Researcher: The target is the pentatricopeptide repeat-containing protein At5g10690-like isoform X2 from Lolium perenne, possibly one domain of it.
Target sequence: MRRANALVAHFRQVLYEGQSVLLYNLLMKGYIKSNFPLGALTVKDEILRQGLKPDRLTYNTIIFACVKSEEIEKAFQFLKDMKEEAKRDGNPELLPDAVTYTTLLKLLKHVAGFRK
Starting antibody, heavy then light variable domain, each numbered sequentially from its first residue: VH: QVQLTESGPGLVAPSQSLSITCTVSGFSLTSYLLHWVRQPPGKGLEWLVVIYSYGSTAYNSALKSRLSISKDNSKSQVFLKMNSLQTDDTAMYYCARDGKDVYWGQGTTLTVSS VL: DIELTQSPATLSVTPGDSVSLSCRASQSVINYLHWYQQKSHESPRLLIKYAKRLQSGIPSRFSGSGSGTDFTLSINSVETEDFGMYFCQQDYNTPYTFGGGTKLEIK

Predicted structure:
């Protein structure tokens, strides 16, 4: 069960009418805990398809999934995205926090020799 | 503002291959997933493929052996390739960005004819 | 594959009439059913997402209802700009599929 369309079908059955960013964030953490960080990346696409807005926890969780997957470019793109969204929406609660930057430092330690 | 523009060869002979490009602006391909959909003249819509923001894909199984999708995030381009074209592949080809709102390109016509 | 059956195939009305368009899925799609409008020589335009969610910029005379297998698009007091094709579309499971469409035309 590693294909994106199979994951989408699965969590749509689990999270039907009660969908919220909170429930999606919990699902993302479950995929990461199960050592399947690609699943968390797919859940983020579903949040946007549902018309929901990612919150700070969503971004911190997806950035951590990028750390686990060694997806350096994507991790920094999500950092950029959360800053831009916070500015666009006037929502300071979406700005990066200490967890955001601590998570990115873990990425730098994992991929020693990369200058990011 | 979000824009999608398809471009392709227009006319192709049977048995040859199609390559169509969707050029996007107003959003990042690393943040949104994108579909290809086609519409034969005077007929309904047929979904072909999705590419997720992270590069994963899902194809229409009826066409999977002939389709491939890829993207270049830095050029804001998504590419659709289809092999072994037949006359019934003649259609308008659209790309669409999925999300809270769905944005469609204007489409590009492909005619498969000798 | 999930088949979407739209009825009627053609609906002839006078502006000001209220109409309902039907879409039936061959198996449950929960609320993963969307409605599009397409006018001649134009790209599809999303009206309703997830059965009932009116999209930005779409007039409030459009509404959606239903869940599972039976879905309805309603247009209250049809205006001249509403004539064209209407498609339902499911993205519950791949392949994603469209209905055959309902043509809304002037009587």
């Amino acid at each position: 069960m590693r294909r994106a369309n199979a994951l989408v079908a699965h969590f749509r059955q689990v999270l039907y009418e009660g969908q919220s960013v909170l429930l999606y964030n919990l699902l993302m953490k479950g995929y990461i805990k199960s050592n399947f960080p690609l699943g968390a990346l797919t859940v983020k696409d579903e949040i946007l398809r549902q018309g929901l807005k990612p919150d700070r926890l969503t971004y911190n969780t997806i950035i951590f999934a990028c750390v686990k997957s060694e997806e350096i470019e994507k991790a920094f793109q999500f950092l950029k995205d959360m800053k831009e969204e916070a500015k666009r929406d006037g929502n300071p609660e979406l700005l990066p926090d200490a967890v955001t930057y601590t998570t990115l430092l873990k990425l730098l330690k994992h991929v020693a020799g990369f200058r990011k | 503002q979000v824009q999608l523009t398809e471009s392709g060869p227009g006319l192709v002979a049977p048995s040859q291959s199609l390559s169509i490009t969707c050029t996007v602006s107003g959003f990042s391909l690393t943040s949104y997933l994108l579909h290809w959909v086609r519409q034969p003249p005077g007929k309904g819509l047929e979904w072909l493929v999705v590419i997720y923001s992270y590069g994963s894909t899902a194809y229409n199984s009826a066409l999977k052996s002939r389709l491939s999708i890829s993207k270049d995030n830095s050029k804001s381009q998504v590419f659709l390739k289809m092999n072994s074209l037949q006359t019934d592949d003649t259609a308008m080809y659209y790309c669409a960005r999925d999300g809270k709102d769905v944005y469609w390109g204007q489409g590009t016509t492909l005619t498969v004819s000798s | 594959d999930i088949e979407l059956t739209q009825s009627p195939a053609t609906l002839s009305v006078t502006p000001g009439d209220s109409v309902s368009l039907s879409c039936r899925a061959s198996q449950s799609v929960i609320n993963y059913l969307h409605w599009y409008q397409q006018k001649s020589h134009e790209s599809p335009r999303l009206l309703i997402k997830y059965a009932k969610r009116l999209q930005s910029g779409i007039p409030s005379r459009f509404s959606g209802s239903g869940s599972g297998t039976d879905f309805t698009l309603s247009i209250n007091s049809v205006e001249t700009e509403d004539f064209g094709m209407y498609f339902c579309q499911q993205d519950y499971n791949t392949p994603y599929t469209f209905g055959g469409g309902t043509k809304l035309e002037i009587k």
Everything said here about structure and binding is a computer prediction; none of it has been measured in the laboratory.

Researcher: Take the heavy chain first. What does G to Q at position 99, in CDR-H3, do to the starting design?

Modeller: It outperforms the starting design in silico, so Q99 is carried forward. G99 has no side chain to offer and only grazes the target's L48 and R49. Q99 packs against both, and its side chain hydrogen-bonds to D45, reaching that residue's side chain and its backbone. Nearby, heavy K100 now packs on L48 and forms a salt bridge with the target's E85, though it gives up its packing on G51. The likely reason for the gain is that a polar side chain of this length can bond to D45 where glycine has nothing to reach with.

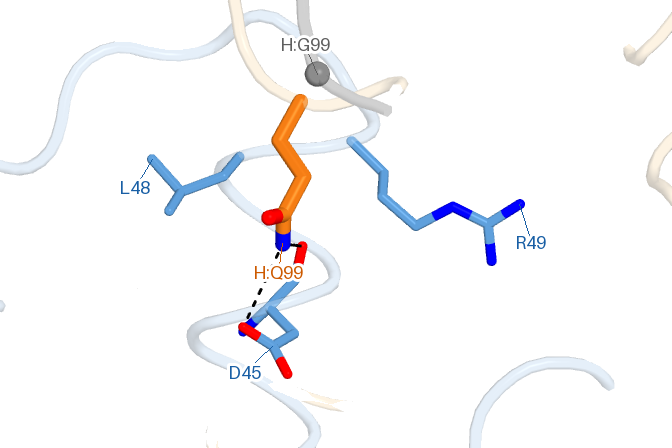
Heavy G99Q beside the target's D45, L48 and R49, with the old side chain in gray, the new one in orange and the target in blue. Throughout, dashed lines are the polar contacts of just the one model drawn; the discussion ignores those that don't recur across predictions.

Researcher: Next come two mutations together: heavy Y to F at position 54, in CDR-H2, and light Y to F at position 32, in CDR-L1. Each removes a hydroxyl and keeps the ring.

Modeller: Predicted binding is stronger, and both mutations join the best design so far. Heavy Y54 packs on the target's L38, L41, T42 and D45 and hydrogen-bonds to T42. F54 loses that bond, keeps the packing and adds A4. Light Y32 packs on the target's R12 and bonds to Q50; F32 drops the bond, stays on R12 and also meets Y16. A plain ring probably suits the largely greasy patch around heavy 54, but the pair was tried together, so neither mutation can claim the gain.

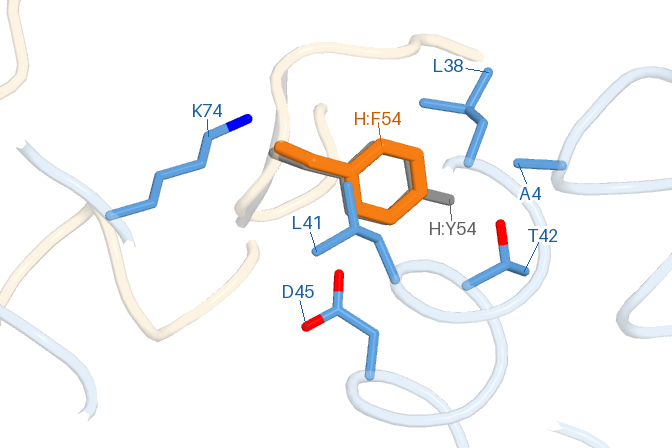
Heavy Y54F with the target's A4, L38, L41, T42, D45 and K74.

Researcher: What about heavy Y to R at position 32, in CDR-H1?

Modeller: This design is a far poorer predicted binder, and Y32 stays. Y32 packs on the target's L48. With R32, the model no longer places the antibody reliably, so there are no new contacts to read. One plausible inference is that a charged side chain is a poor partner for a leucine that was covered by an aromatic ring.

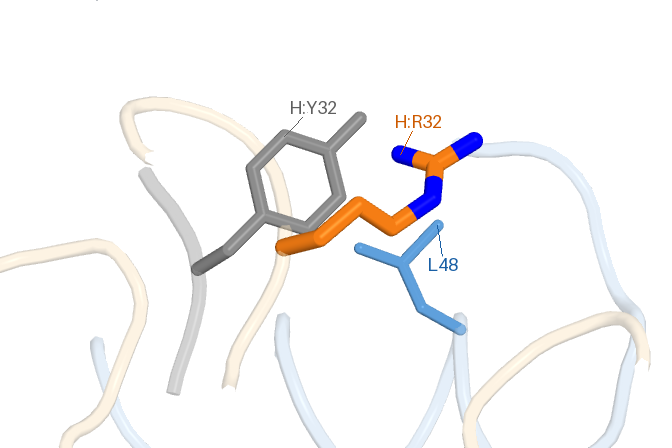
Heavy Y32R beside the target's L48.

Researcher: And light Y to F at position 50, in CDR-L2?

Modeller: Predicted affinity is essentially unchanged, so the mutation is not carried forward. The Y50 side chain hydrogen-bonds to the backbone of the target's R49 and packs on Q50. F50 loses the bond and keeps the packing. The hydroxyl seems to add little here, and the ring's contact may be the part that counts.

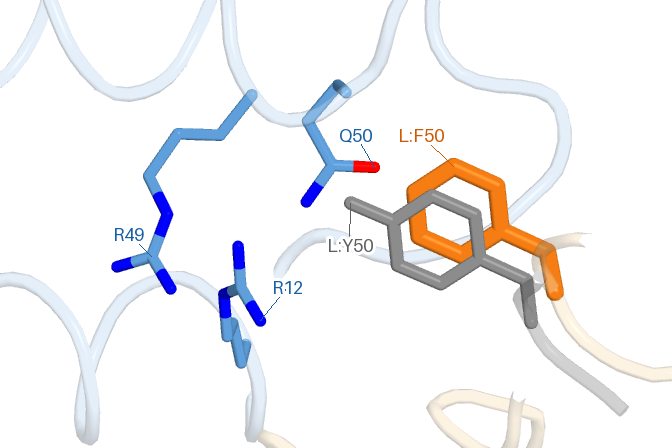
Light Y50F with the target's R12, R49 and Q50.

Researcher: Now two heavy-chain mutations: T to F at position 30, in CDR-H1, and Y to L at position 52, in CDR-H2.

Modeller: The design is inferior by the score, and by a wide margin; neither mutation is kept. In the best design so far, T30 packs on the target's K74 and Q77, while Y52 packs on A4 and D45. The changed design has no dependable predicted pose. F30 is much bulkier than threonine and L52 lacks the tyrosine's ring, so either could be to blame, and this design can't separate them.

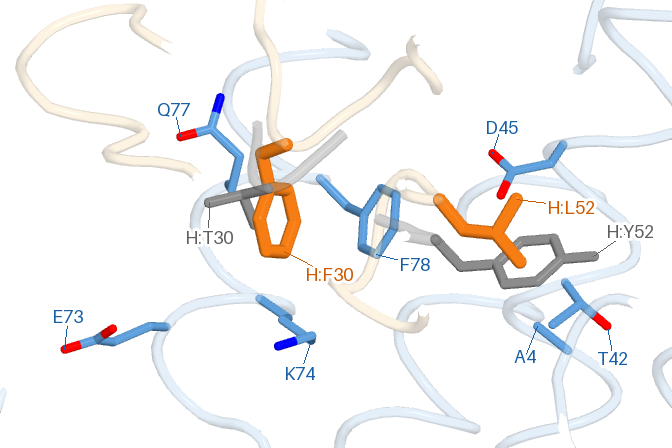
Heavy T30F and Y52L with the target's A4, T42, D45, E73, K74, Q77 and F78.

Researcher: Three at once: heavy D to Y at position 98 and heavy K to L at position 100, both in CDR-H3, plus light I to M at position 30, in CDR-L1.

Modeller: It underperforms badly in silico, and all three are dropped. D98 packs on the target's R49 and forms a salt bridge with it. K100 pairs with E85, packs on L48 and shares a backbone-to-backbone hydrogen bond with it, although it also lies near the like-charged R88. Light I30 packs on Y16. No trustworthy arrangement replaces these contacts. Two of the mutations remove charges that have opposite partners on the target, a likely cost, but the share of each is unknown.

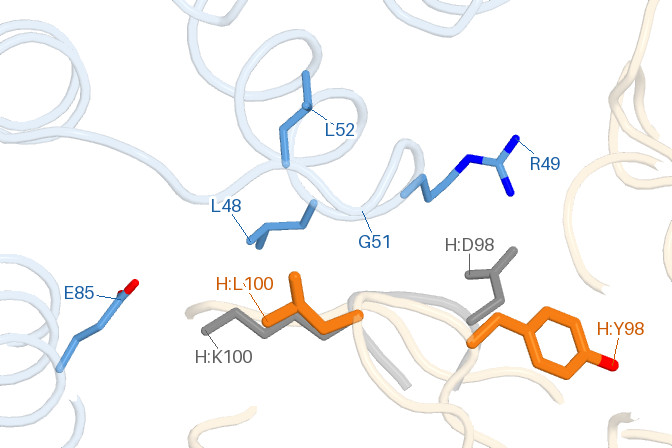
Heavy D98Y and K100L with the target's L48, R49, G51, L52 and E85.

Researcher: Then a gentler test at the same place: heavy D to E at position 98, which keeps the charge and lengthens the side chain.

Modeller: Predicted binding is weaker, plainly though not drastically, so D98 remains. E98 keeps the salt bridge with the target's R49 but loses the packing on it. Elsewhere, heavy S28 and T30 lose their packing on Q77 and K74, and S31 loses its backbone hydrogen bond to K44; new packing by L33 on D45 and K100 on G51 doesn't make up for this. The extra length probably fits less well, which suggests that charge alone is not enough at this position.

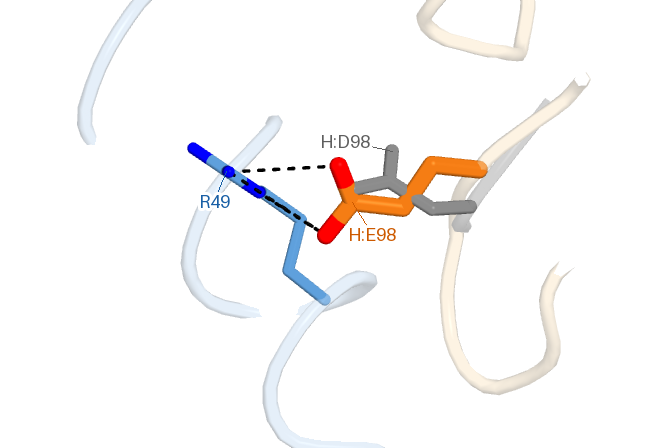
Heavy D98E beside the target's R49.

Researcher: Another trio: heavy F to Y at position 54, heavy Q to T at position 99, and light T to S at position 94, in CDR-L3.

Modeller: This is a much poorer predicted binder, and F54, Q99 and T94 all stay. Y54 still packs on the target's L41 and T42, and now K74, but loses A4, L38 and D45. T99 keeps only L48, without Q99's bonds to D45 or its packing on R49. Light S94 no longer holds the hydrogen bond T94 makes to N5. The shorter T99 probably can't reach D45 as glutamine does, but the drop belongs to the three together.

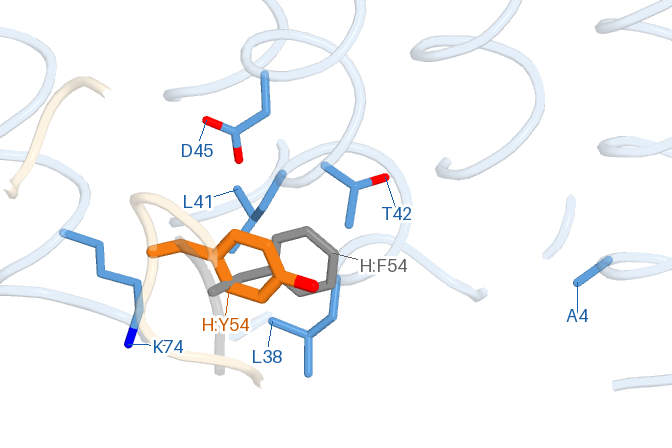
Heavy F54Y with the target's A4, L38, L41, T42, D45 and K74.

Researcher: What follows from heavy S to N at position 31, in CDR-H1, heavy S to P at position 56, in CDR-H2, and light Y to L at position 96, in CDR-L3?

Modeller: Predicted affinity decreases sharply, and none is adopted. S31 bonds to the target's K44 through its backbone and also hydrogen-bonds to D81. S56 makes only slight contact with A4 and L38. Light Y96 packs on R49 and hydrogen-bonds to it, which leucine's side chain cannot do. That loss may matter, but the model gives no reliable pose for the trio, so the cause stays open.

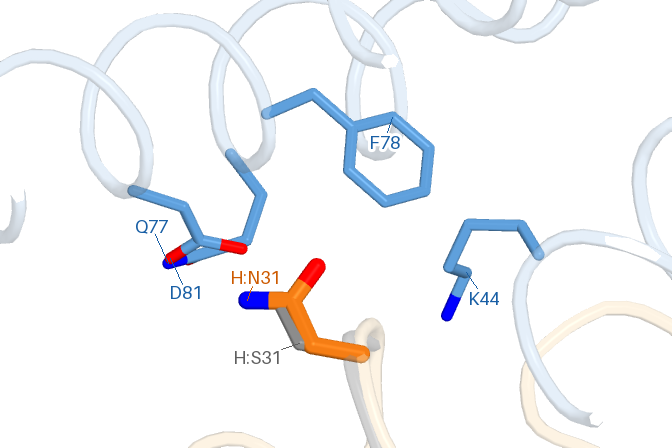
Heavy S31N, laid onto the earlier design's pose, with the target's K44, Q77, F78 and D81.

Researcher: Two greasy substitutions next: heavy A to L at position 58, in CDR-H2, and light Y to L at position 92, in CDR-L3.

Modeller: The result is far inferior by the score, so A58 and Y92 are retained. L58 still packs on the target's N5, as A58 does. At light 92, packing moves from R12 to Q13. Heavy Y52 shifts too, leaving A4 for N5, T42 and a bond to E46, and heavy S53 loses its bond to K44. The bulkier L58 may be what displaces its neighbors, but the contacts don't settle it.

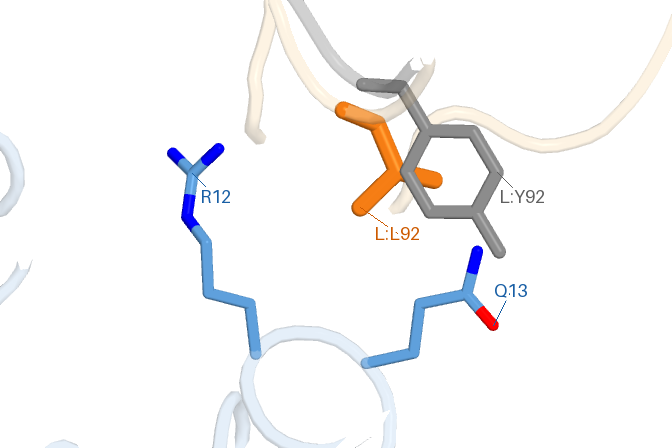
Light Y92L with the target's R12 and Q13.

Researcher: Three light-chain mutations: F to Y at position 32, restoring the starting residue, R to K at position 53, in CDR-L2, and Y to S at position 92.

Modeller: This design is the better predicted binder, and all three are carried forward. Y32 packs on the target's R12 and hydrogen-bonds to Q19 and Q50, though it gives up F32's contact with Y16. K53 loses the bond R53 made to the backbone of Q50. S92 only brushes A9 and R12, where Y92 packed on R12, and light I30 now packs on Q13. The restored hydroxyl's bonds are a plausible source of the gain, but the three mutations can't be told apart.

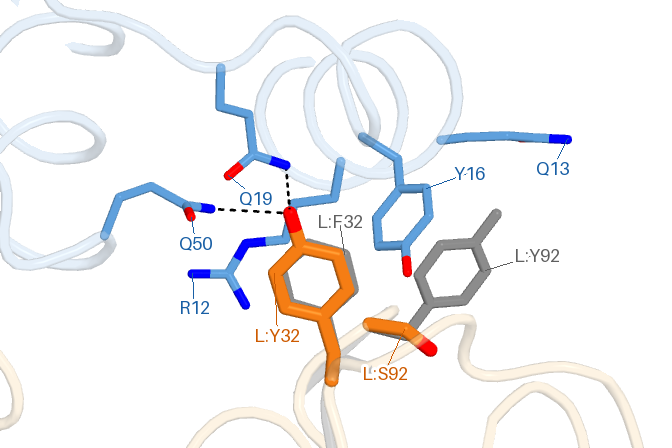
Light F32Y and Y92S with the target's R12, Q13, Y16, Q19 and Q50.

Researcher: Back to heavy 52, this time alone: Y to K.

Modeller: Predicted binding is far weaker, and Y52 stays. The tyrosine packs on the target's A4 and D45. A lysine might be expected to pair with the acidic D45, yet the model finds no pose it can stand behind. The lost aromatic ring is the likeliest reason, and that would also fit the earlier failure that included leucine here.

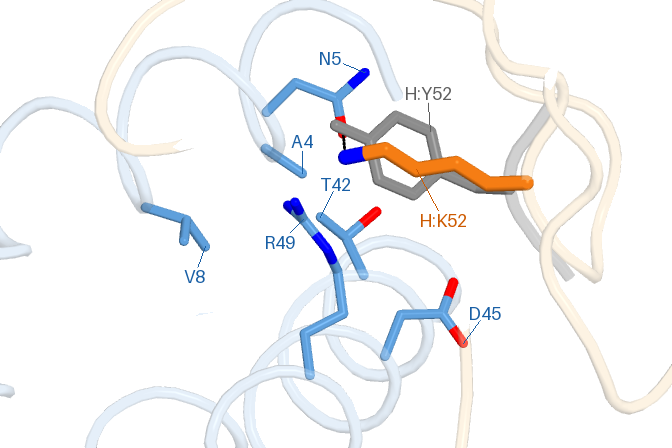
Heavy Y52K with the target's A4, N5, V8, T42, D45 and R49.

Researcher: And light Y to K at position 32?

Modeller: It underperforms heavily in silico, so Y32 is kept. K32 loses the packing on the target's R12 and the bonds to Q19 and Q50, and leaves its positive charge near that of R12. Heavy Y52 and F54 also lose A4, and heavy S53 loses K44, while light D91 gains packing on R49. Losing the aromatic ring against R12 is the probable main cost.

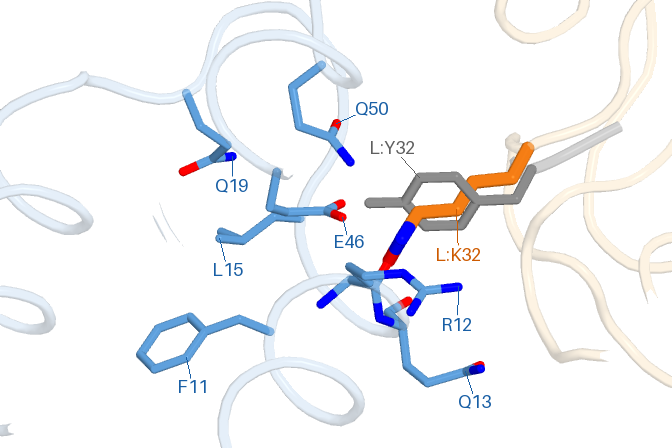
Light Y32K with the target's F11, R12, Q13, L15, Q19, E46 and Q50.

Researcher: Two larger side chains: heavy S to R at position 53, in CDR-H2, and light T to Y at position 94.

Modeller: The design is much inferior by the score, and both are rejected. S53 hydrogen-bonds to the target's K44 and D45, with a further bond from its backbone to D45; light T94 bonds to N5. The new design yields no convincing pose. Both replacements are far bigger than what they replace, so crowding is a reasonable guess, without showing which matters more.

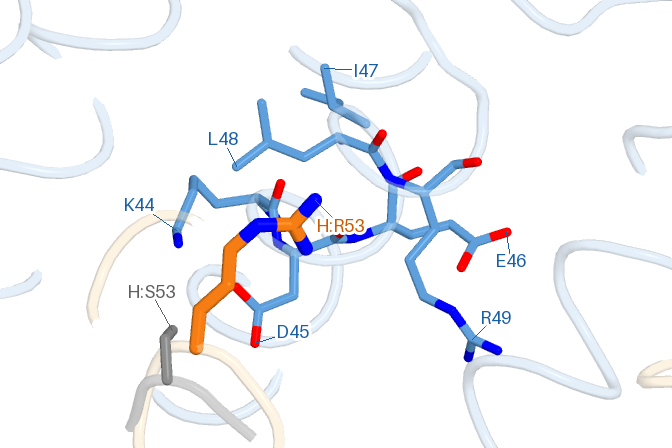
Heavy S53R, laid onto the earlier design's pose, with the target's K44, D45, E46, I47, L48 and R49.

Researcher: What about light N to D at position 31, in CDR-L1, with light D to S at position 91, in CDR-L3?

Modeller: It is a far poorer predicted binder, and neither is kept. N31 packs on the target's Y16. D91 forms salt bridges with R12 and R49, plus a backbone hydrogen bond to R12. Again the predicted placement is unreliable. Serine has no charge to offer two arginines, a likely loss, though N31D may contribute.

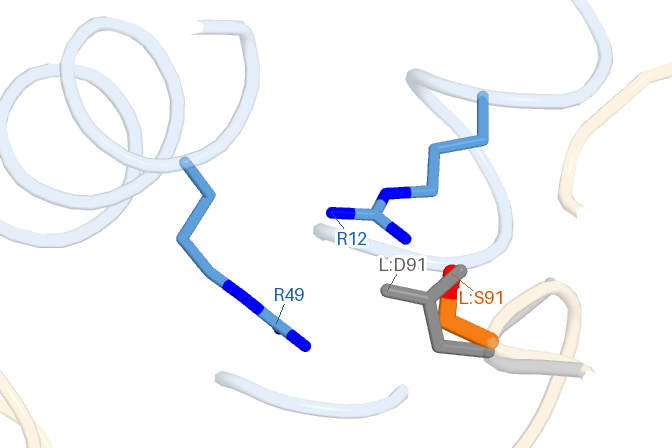
Light D91S, laid onto the earlier design's pose, with the target's R12 and R49.

Researcher: If R12 likes an acid, does light Y to D at position 32 work?

Modeller: No: predicted affinity falls steeply, and Y32 stays. The model loses confidence in the pose, along with Y32's packing on R12 and its bonds to Q19 and Q50. Since lysine and aspartate both fail here, charge alone is a poor explanation; the missing ring fits both.

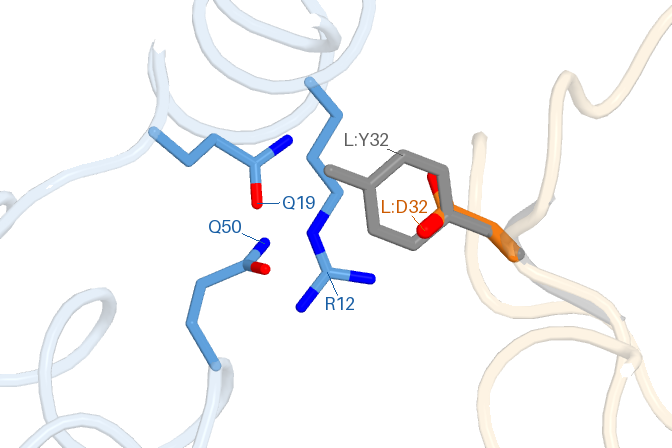
Light Y32D, laid onto the earlier design's pose, with the target's R12, Q19 and Q50.

Researcher: Which design stands as the overall best?

Modeller: The one carrying heavy G99Q and Y54F with light R53K and Y92S; light 32 is back to its original tyrosine. It is far superior to the starting design by the score, and its predicted interface is confident.
Best design, heavy then light: VH: QVQLTESGPGLVAPSQSLSITCTVSGFSLTSYLLHWVRQPPGKGLEWLVVIYSFGSTAYNSALKSRLSISKDNSKSQVFLKMNSLQTDDTAMYYCARDQKDVYWGQGTTLTVSS VL: DIELTQSPATLSVTPGDSVSLSCRASQSVINYLHWYQQKSHESPRLLIKYAKKLQSGIPSRFSGSGSGTDFTLSINSVETEDFGMYFCQQDSNTPYTFGGGTKLEIK

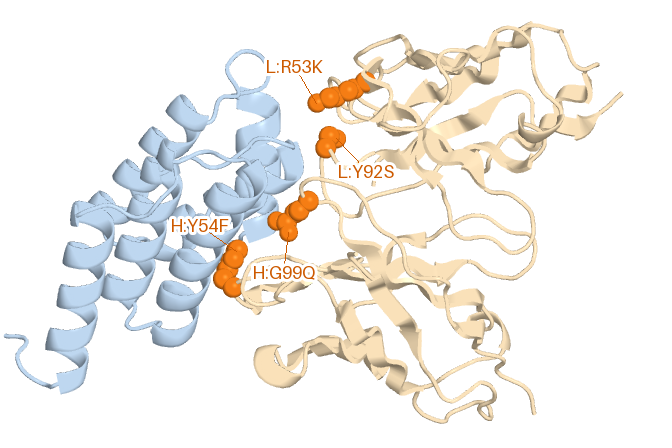
The whole final complex, with the target in pale blue, the binder in pale orange and the side chains that differ from the start as orange spheres.

Researcher: So what does this target want from a binder?

Modeller: The predictions favor aromatic rings at heavy 32, over the target's L48; at heavy 52, over A4 and D45; and at light 32, over R12. Charged replacements tested alone at these three positions all score far worse. Whether light 32 is better as Y or F is unresolved, since both arrived in improved designs alongside other mutations. Heavy 54 also suits a ring, and F is in the best design, but its advantage over Y was never isolated.

In CDR-H3, heavy Q99 is the clearest single gain, bonding to D45. Heavy 98 favors a short acid against R49: D is better than E. Light D91, facing R12 and R49, and heavy K100, facing E85, look worth keeping for their opposite charges, though they were changed only in company. The same doubt covers the small polar residues at heavy 31 and 53 and light 94, which bond to the target as they are. Light 50 tolerates losing its hydroxyl.

What to avoid, then, is swapping the key rings for charged side chains, and, more tentatively, removing charges that have partners or crowding the small polar positions with bulk.